The target is the abasic site processing protein from Bacillaceae, and the starting design is a 65-residue minibinder.

Target sequence: MCGRFTLTADAEQLMALFQLSFFPEEYVPRFNISPSQQVLSAVKAAEGYKAGYLKWGLVPFWVKDAKKWKPLINARAESLEEKASFKHLLDKRRCIIFADGYYEWKEKGGKKRPYRIVKQDGKPFAFAGLWDKNDGEAGGLPTCTIITVPANGELGEIHDRMPAIFTVREEIAAWLDKSKPFPEVRPLLKTAPENLFYAYEVSPAVNSPKNESEACIRPAEEE

Starting design: MARRPPDPRLYRMTDEELRNLDEQERKAIFDTVLDDYERYRNKGSRRARFIKRESRRILRILAER

Modelled complex:
């Protein structure tokens, strides 16, 4: 389960790399992004790519009582078309979620140890996501989920799932293009190639979702 | 602003799709459809007739489990 991530890049880097038309002024780098938090996301708008916030933890439009609903932080690519929570979003409510790393916990010696997974070049990338808006709860705030795929061999030693990740602008453009129906973009939801990402063990500071300091991304060997 | 109108996309689910819902989805959809049925059962509009018919279908299928 992909349940924690980072976005530590500054606004200028994100705007340039992703060619964003709009970027929120209150953006702050984050070291321990957790479920229920607002996450920096983008959609295609008439004037270009628009960055903004979605609440992480999808609540479908058809949910009447959000207090009884467990928000969906992940959606498995293999079953998107079969799930009532996601099926209605696939053509018109795609998004990306910006990140520059994510965390997974690996069992080792009877303990779960946190690892941060990053691109080899350290640059930001995007998760494939879906969003919905439920007007009856949470003040009508839009919510999102991160699409997952099977992990590749390297990352599979840590956890058997990984986010569906875009590292190429052309993939992002296709995913966000509302004129393309879901069957046309489904092939973009694929496991990342070997050797594009690497994992390193981090400080257990990340274990507490309340820790938002740079300590969360510090290698465990650096004591 | 207490209530939003029923969304027609919910009522277009097929019987097979309804039978394949997971438990959380099933419970949430049942509650929503039951509430829509109660709101519209005594109204005579075209929308009310559609909601009454489709909500009965959905609730029956979800109750079969």
């Amino acid at each position: 389960m992909c349940g924690r991530f980072t976005l530590t890049a500054d606004a200028e880097q994100l705007m340039a790399l992703f060619q964003l038309s709009f970027f929120p002024e209150e953006y702050v780098p984050r070291f321990n992004i957790s479920p229920s938090q607002q996450v920096l996301s983008a959609v295609k708008a008439a004037e270009g790519y628009k960055a903004g916030y979605l609440k992480w933890g999808l609540v479908p439009f058809w949910v009447k009582d959000a207090k009884k609903w467990k928000p969906l932080i992940n959606a498995r690519a293999e079953s998107l078309e079969e799930k009532a929570s996601f099926k209605h979003l696939l053509d018109k409510r795609r998004c990306i979620i910006f990140a520059d790393g994510y965390y997974e916990w690996k069992e080792k010696g009877g303990k779960k140890r946190p690892y941060r997974i990053v691109k080899q070049d350290g640059k930001p990338f995007a998760f494939a996501g879906l969003w919905d808006k439920n007007d009856g709860e949470a003040g009508g705030l839009p919510t999102c989920t991160i699409i997952t795929v099977p992990a590749n061999g390297e990352l599979g030693e840590i956890h058997d799932r990984m986010p569906a990740i875009f590292t190429v602008r052309e993939e992002i453009a296709a995913w966000l293009d509302k004129s393309k129906p879901f069957p046309e973009v489904r092939p973009l939801l694929k496991t990342a190639p070997e050797n594009l990402f690497y994992a390193y063990e981090v400080s257990p500071a990340v274990n507490s979702p309340k820790n938002e300091s740079e300590a969360c991304i510090r290698p465990a060997e650096e004591e | 602003m207490a209530r939003r109108p029923p969304d027609p996309r919910l009522y277009r689910m097929t019987d097979e799709e309804l039978r394949n819902l997971d438990e959380q989805e099933r419970k949430a959809i049942f509650d929503t459809v039951l509430d829509d049925y109660e709101r519209y059962r005594n109204k005579g509009s075209r929308r009310a007739r559609f909601i009454k018919r489709e909500s009965r279908r959905i609730l029956r299928i979800l109750a079969e489990r």

The binder lays its third helix across target W62 and W69, with one end reaching target K64. Binder D7, R9 and L10, in and just before the first helix, gather around target F61, while binder E17 and D22 form salt bridges with target K87 and K83, respectively. Every structure and effect described here comes from a computed prediction of the interface, not from measurement.

## Candidate 1: D22A

There is reason to expect that D22A makes binding to the target much weaker. Binder D22 sits in the loop before the third helix, pairing with target K83. Alanine cannot form that salt bridge, which may explain the loss, though the variant has no reliable modelled placement.

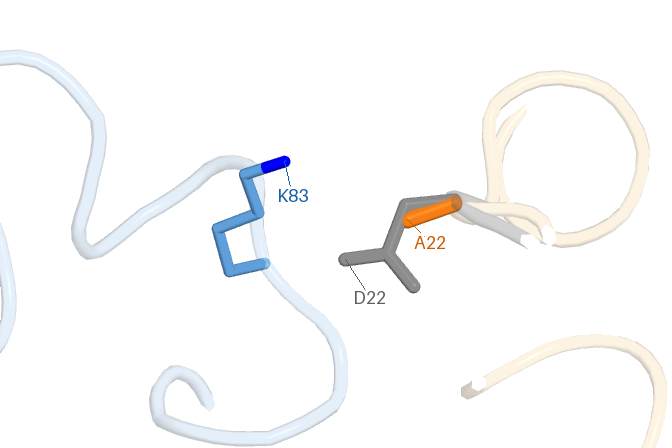
D22A overlaid on the earlier pose beside target K83, with the old side chain gray, the new one orange and the target blue. Dashes in these pictures mark polar contacts in a single prediction; some don't hold up in repeat predictions, and the text doesn't count them.

## Candidate 2: Q24A

The Q24A mutant is predicted to bind far less avidly than the running best. In the third helix, binder Q24 rests against target W69 and K70 and hydrogen-bonds to the K70 backbone. The variant's position is uncertain, but alanine presumably lacks both the reach and the polar group needed here.

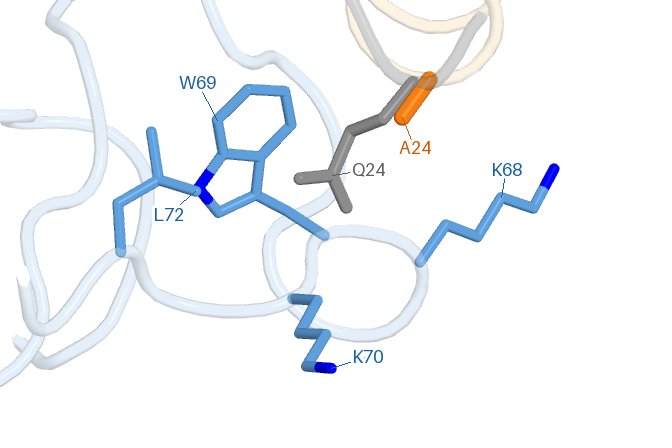
Q24A overlaid on the earlier pose, with target K68, W69, K70 and L72.

## Candidate 3: L21I

For L21I, the computed consequence for complex formation is a large loss. Binder L21, a loop residue, only grazes target A84, so its contacts do not explain why the variant finds no dependable pose. Isoleucine branches closer to the backbone and might disturb the loop.

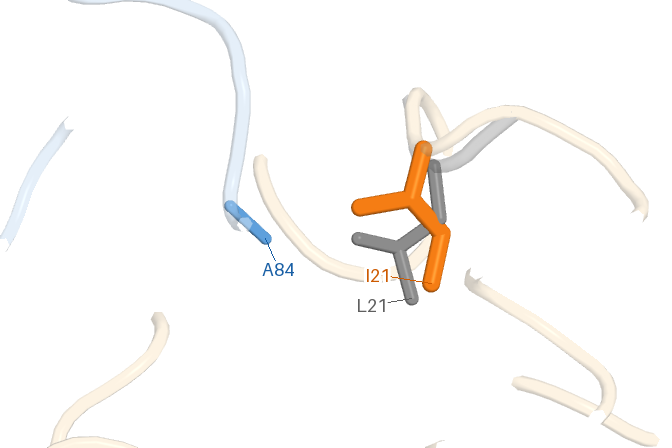
L21I overlaid on the earlier pose, next to target A84.

## Candidate 4: L10F

Introduced into the running best, L10F produces a large predicted loss in binding. Binder L10 nestles against target F61 and W62 from the first helix. With phenylalanine the complex cannot be modelled confidently, suggesting that a larger, rigid ring fits poorly even among aromatic neighbours.

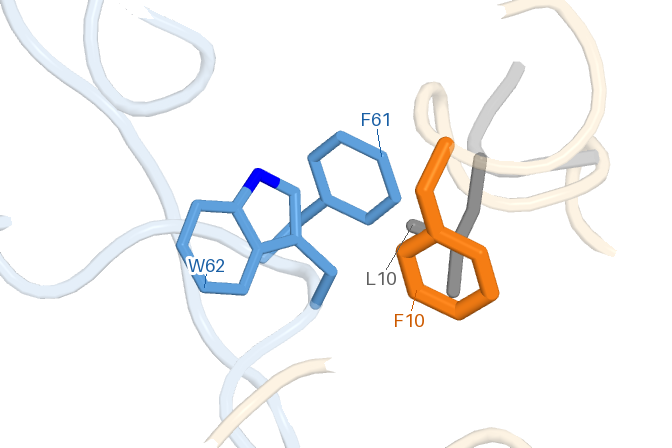
L10F overlaid on the earlier pose, with target F61 and W62.

## Candidate 5: A28W

Following A28W, the target is expected to be bound far worse than by the running best. Binder A28 lies where the third helix meets target W62 and W69. No trustworthy pose emerges for tryptophan, whose bulk probably prevents the close approach that a methyl group allows.

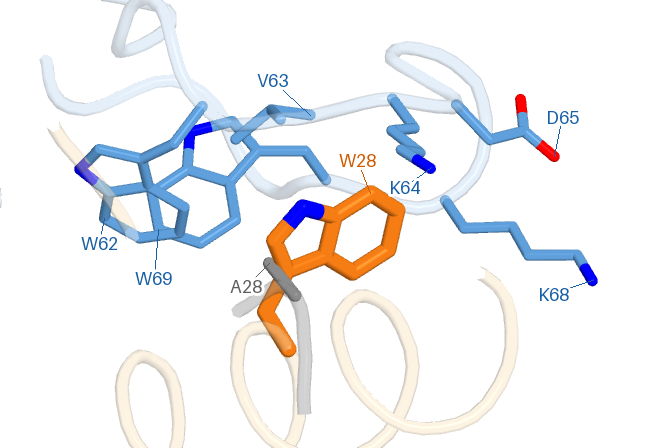
A28W among target W62, V63, K64, D65, K68 and W69.

## Candidate 6: A28L

A28L can be expected to make binding much weaker. Leucine is smaller than tryptophan, yet it too leaves the binder without a clear placement. The likely lesson is that the space against target W62 and W69 has little room beyond alanine.

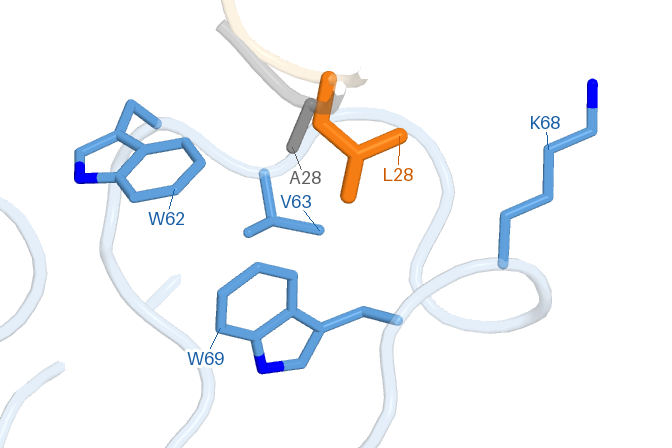
A28L with target W62, V63, K68 and W69.

## Candidate 7: E25V

The E25V mutant is modelled as binding far less avidly than the running best. From the third helix, binder E25 touches target W62 and hydrogen-bonds to the S85 side chain and the backbone of A84 and S85. Valine's side chain cannot accept such bonds, a plausible reason that the variant has no convincing pose.

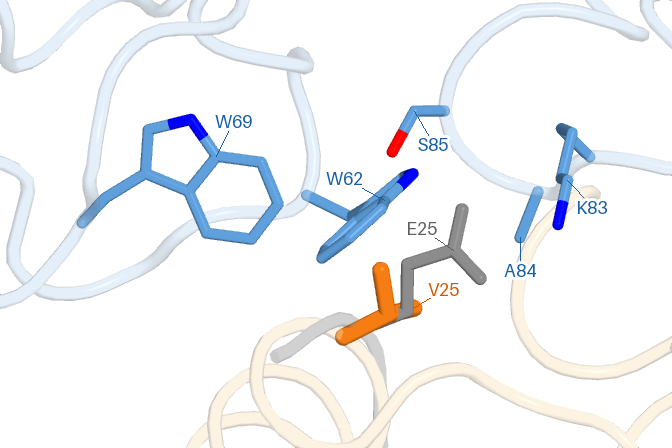
E25V with target W62, W69, K83, A84 and S85.

## Candidate 8: L21Q

The predicted consequence of L21Q for complex formation is a gain. Where leucine merely brushes target A84, glutamine lies against K83 and A84 and hydrogen-bonds to the backbone of E82 and A84. Its amide appears to suit the exposed backbone of this target loop.

Elsewhere, binder R9, E17 and E25 gain packing against target H88, K87 and W69, respectively, while binder L10 leaves target F61 and binder E25 loses its bond to the target S85 backbone. L21Q is carried forward.

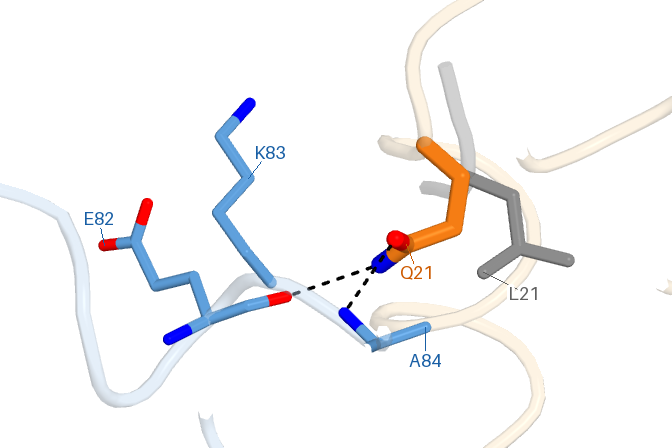
L21Q beside target E82, K83 and A84.

## Candidate 9: E25V

Introduced into the running best, which now carries Q21, E25V produces a predicted loss in binding. Valine keeps the contact with target W62 and W69 but gives up the hydrogen bond to S85. Binder E17 also loses its packing against target K87, and binder D22 its salt bridge to target K83. Nonpolar contact alone seems insufficient at this position, and E25 stays.

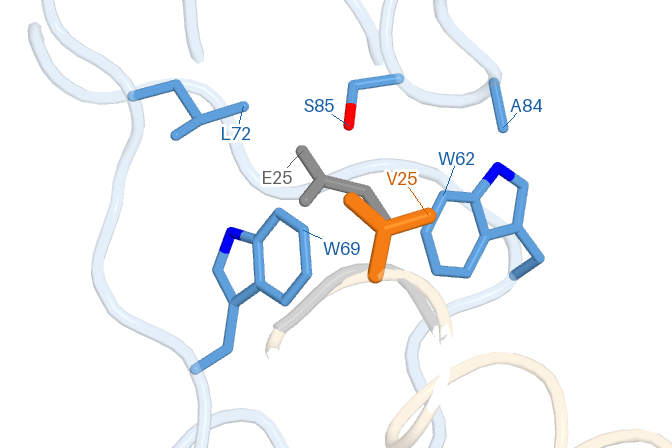
E25V with target W62, W69, L72, A84 and S85.

## Candidate 10: G44N

Following G44N, the target is predicted to be bound better than by the running best. Neither glycine nor asparagine at this binder loop position makes lasting contact with the target, so the contacts leave the gain unexplained. An effect on the binder's own conformation is possible. G44N joins L21Q in the running best.

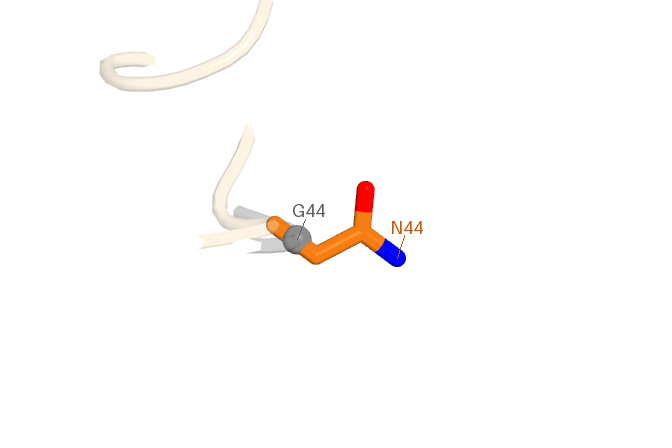
G44N, with no target residue near enough to be drawn.

## Candidate 11: T32E

There is reason to expect that T32E weakens binding greatly. Binder T32, in the third helix, hydrogen-bonds to the backbone of target W62. Glutamate trades this for packing and a salt bridge with target K64, and binder N20 gains a backbone hydrogen bond to target K83. These additions apparently cannot replace threonine's short hydroxyl, which can donate a hydrogen bond where a carboxylate cannot.

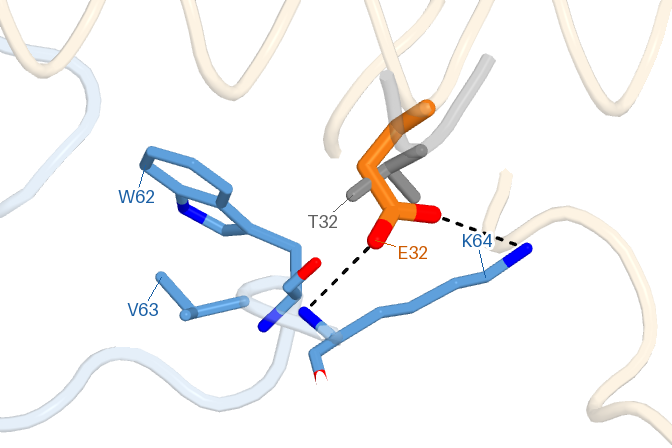
T32E with target W62, V63 and K64.

## Candidate 12: Q21P

The Q21P mutant is expected to bind much less avidly than the running best. Proline loses the hydrogen bonds to the backbone of target E82 and A84, makes no persistent contact of its own, and may also constrain the loop. Binder R4 picks up target N134 and G136, and binder L10 regains target F61, while binder R9 leaves target H88. The missing amide probably outweighs these distant gains.

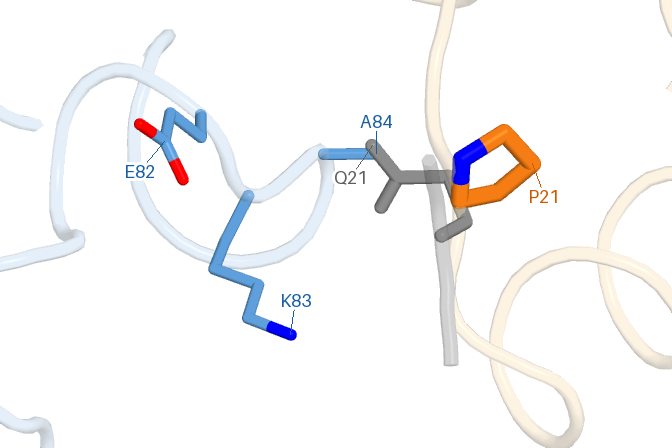
Q21P beside target E82, K83 and A84.

## Candidate 13: E17L

For E17L, the computed effect on complex formation is a gain. In the second helix, binder E17 forms a salt bridge with target K87, whereas leucine settles against target E82, K83, A84 and K87. Charged side chains have nonpolar stems, and covering these may be worth more than an exposed ion pair.

Binder L10 and M13 also gain contact with target F61 and W62, respectively, while binder R9 loses target H88. The running best becomes E17L+L21Q+G44N.

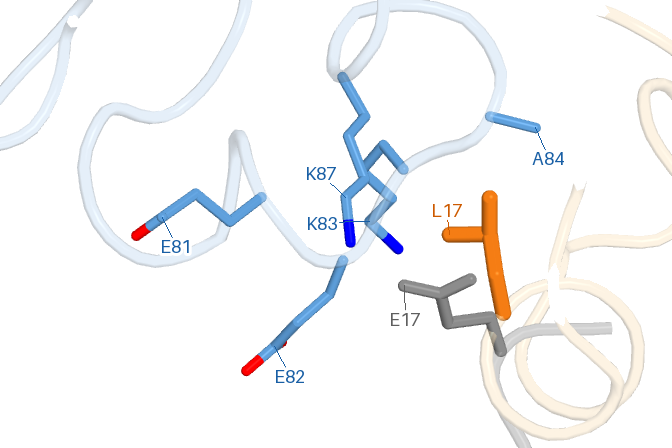
E17L with target E81, E82, K83, A84 and K87.

## Candidate 14: D7V

Placed in the running best, D7V produces a large modelled loss in binding. Binder D7 touches target F61 from the loop before the first helix, and the valine variant cannot be placed reliably. That contact alone does not explain the result, but aspartate often stabilizes the start of a helix and may do so here.

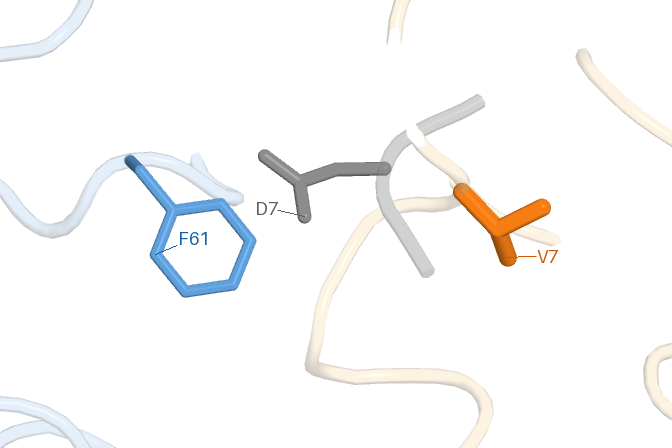
D7V overlaid on the earlier pose, beside target F61.

## Candidate 15: E23D

After E23D, the target is predicted to be bound far worse than by the running best. Binder E23 has no consistent target contact and the variant's pose is unresolved, so the interface offers no explanation. Shortening the side chain might unsettle the beginning of the third helix.

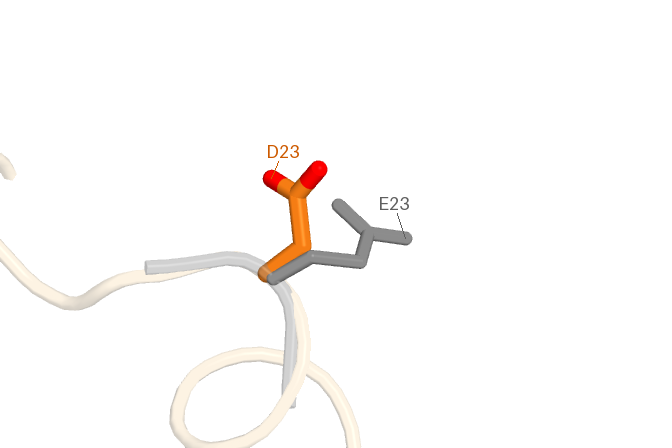
E23D overlaid on the earlier pose, with no target residue close enough to show.

## Candidate 16: Q21F

Q21F is expected to make binding much weaker. Phenylalanine still touches target A84 but loses contact with K83 and the hydrogen bonds to the E82 and A84 backbone. Binder R4 gains contact with target G136, and binder E25 a bond to the target S85 backbone. As with proline, additions elsewhere seem unable to make up for the amide.

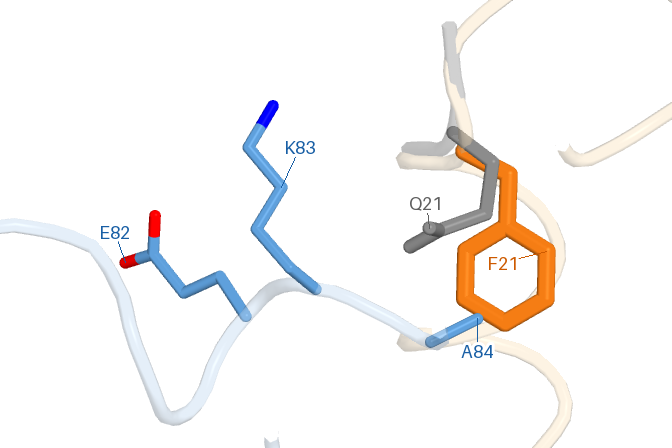
Q21F beside target E82, K83 and A84.

## Candidate 17: D7I

The D7I mutant is predicted to bind far less avidly than the running best. Isoleucine might seem a natural partner for target F61, which binder D7 touches, but like valine it yields no secure pose. Both are nonpolar and branch near the backbone, so either property could be responsible.

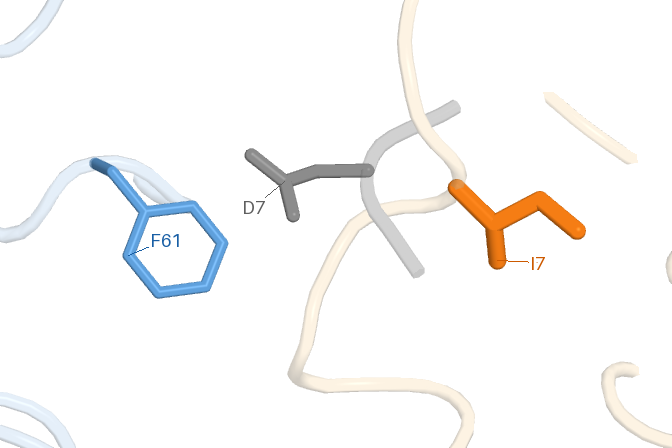
D7I overlaid on the earlier pose, beside target F61.

## The final design

The overall best is E17L+L21Q+G44N, which has a confidently modelled interface and is predicted to bind far better than the starting design.

Final sequence: MARRPPDPRLYRMTDELLRNQDEQERKAIFDTVLDDYERYRNKNSRRARFIKRESRRILRILAER

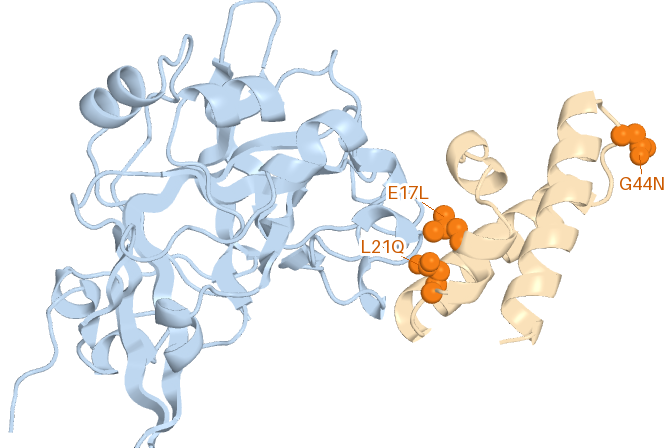
The whole final complex, with the target pale blue, the binder pale orange and the side chains of E17L+L21Q+G44N as orange spheres.

## What this target wants

The predictions favor a close fit around target F61, W62 and W69. Binder L10, M13, A28 and I29 supply the nonpolar surface, with leucine preferred to phenylalanine at position 10 and alanine to leucine or tryptophan at 28. Polar residues frame this patch: binder Q24 and T32 bond to the backbone of target K70 and W62, respectively, and binder D35 pairs with target K64. The roles of binder M13, I29 and D35 rest on modelled contacts alone.

Along target E82 to K87, the predictions favor leucine at binder position 17 for packing, glutamine at 21 for hydrogen bonds to the backbone, aspartate at 22 for target K83, and glutamate at 25 for target S85. They also prefer binder D7, E23 and N44, for reasons the contacts leave open.

They argue against adding bulk beside the aromatic patch and against nonpolar replacements for binder D7, Q21, D22, Q24 and E25. Nor do they support matching every target lysine with an acid: the salt bridge from binder position 22 appears valuable, but packing fares better at 17, and a hydrogen bond to the target backbone fares far better at 32.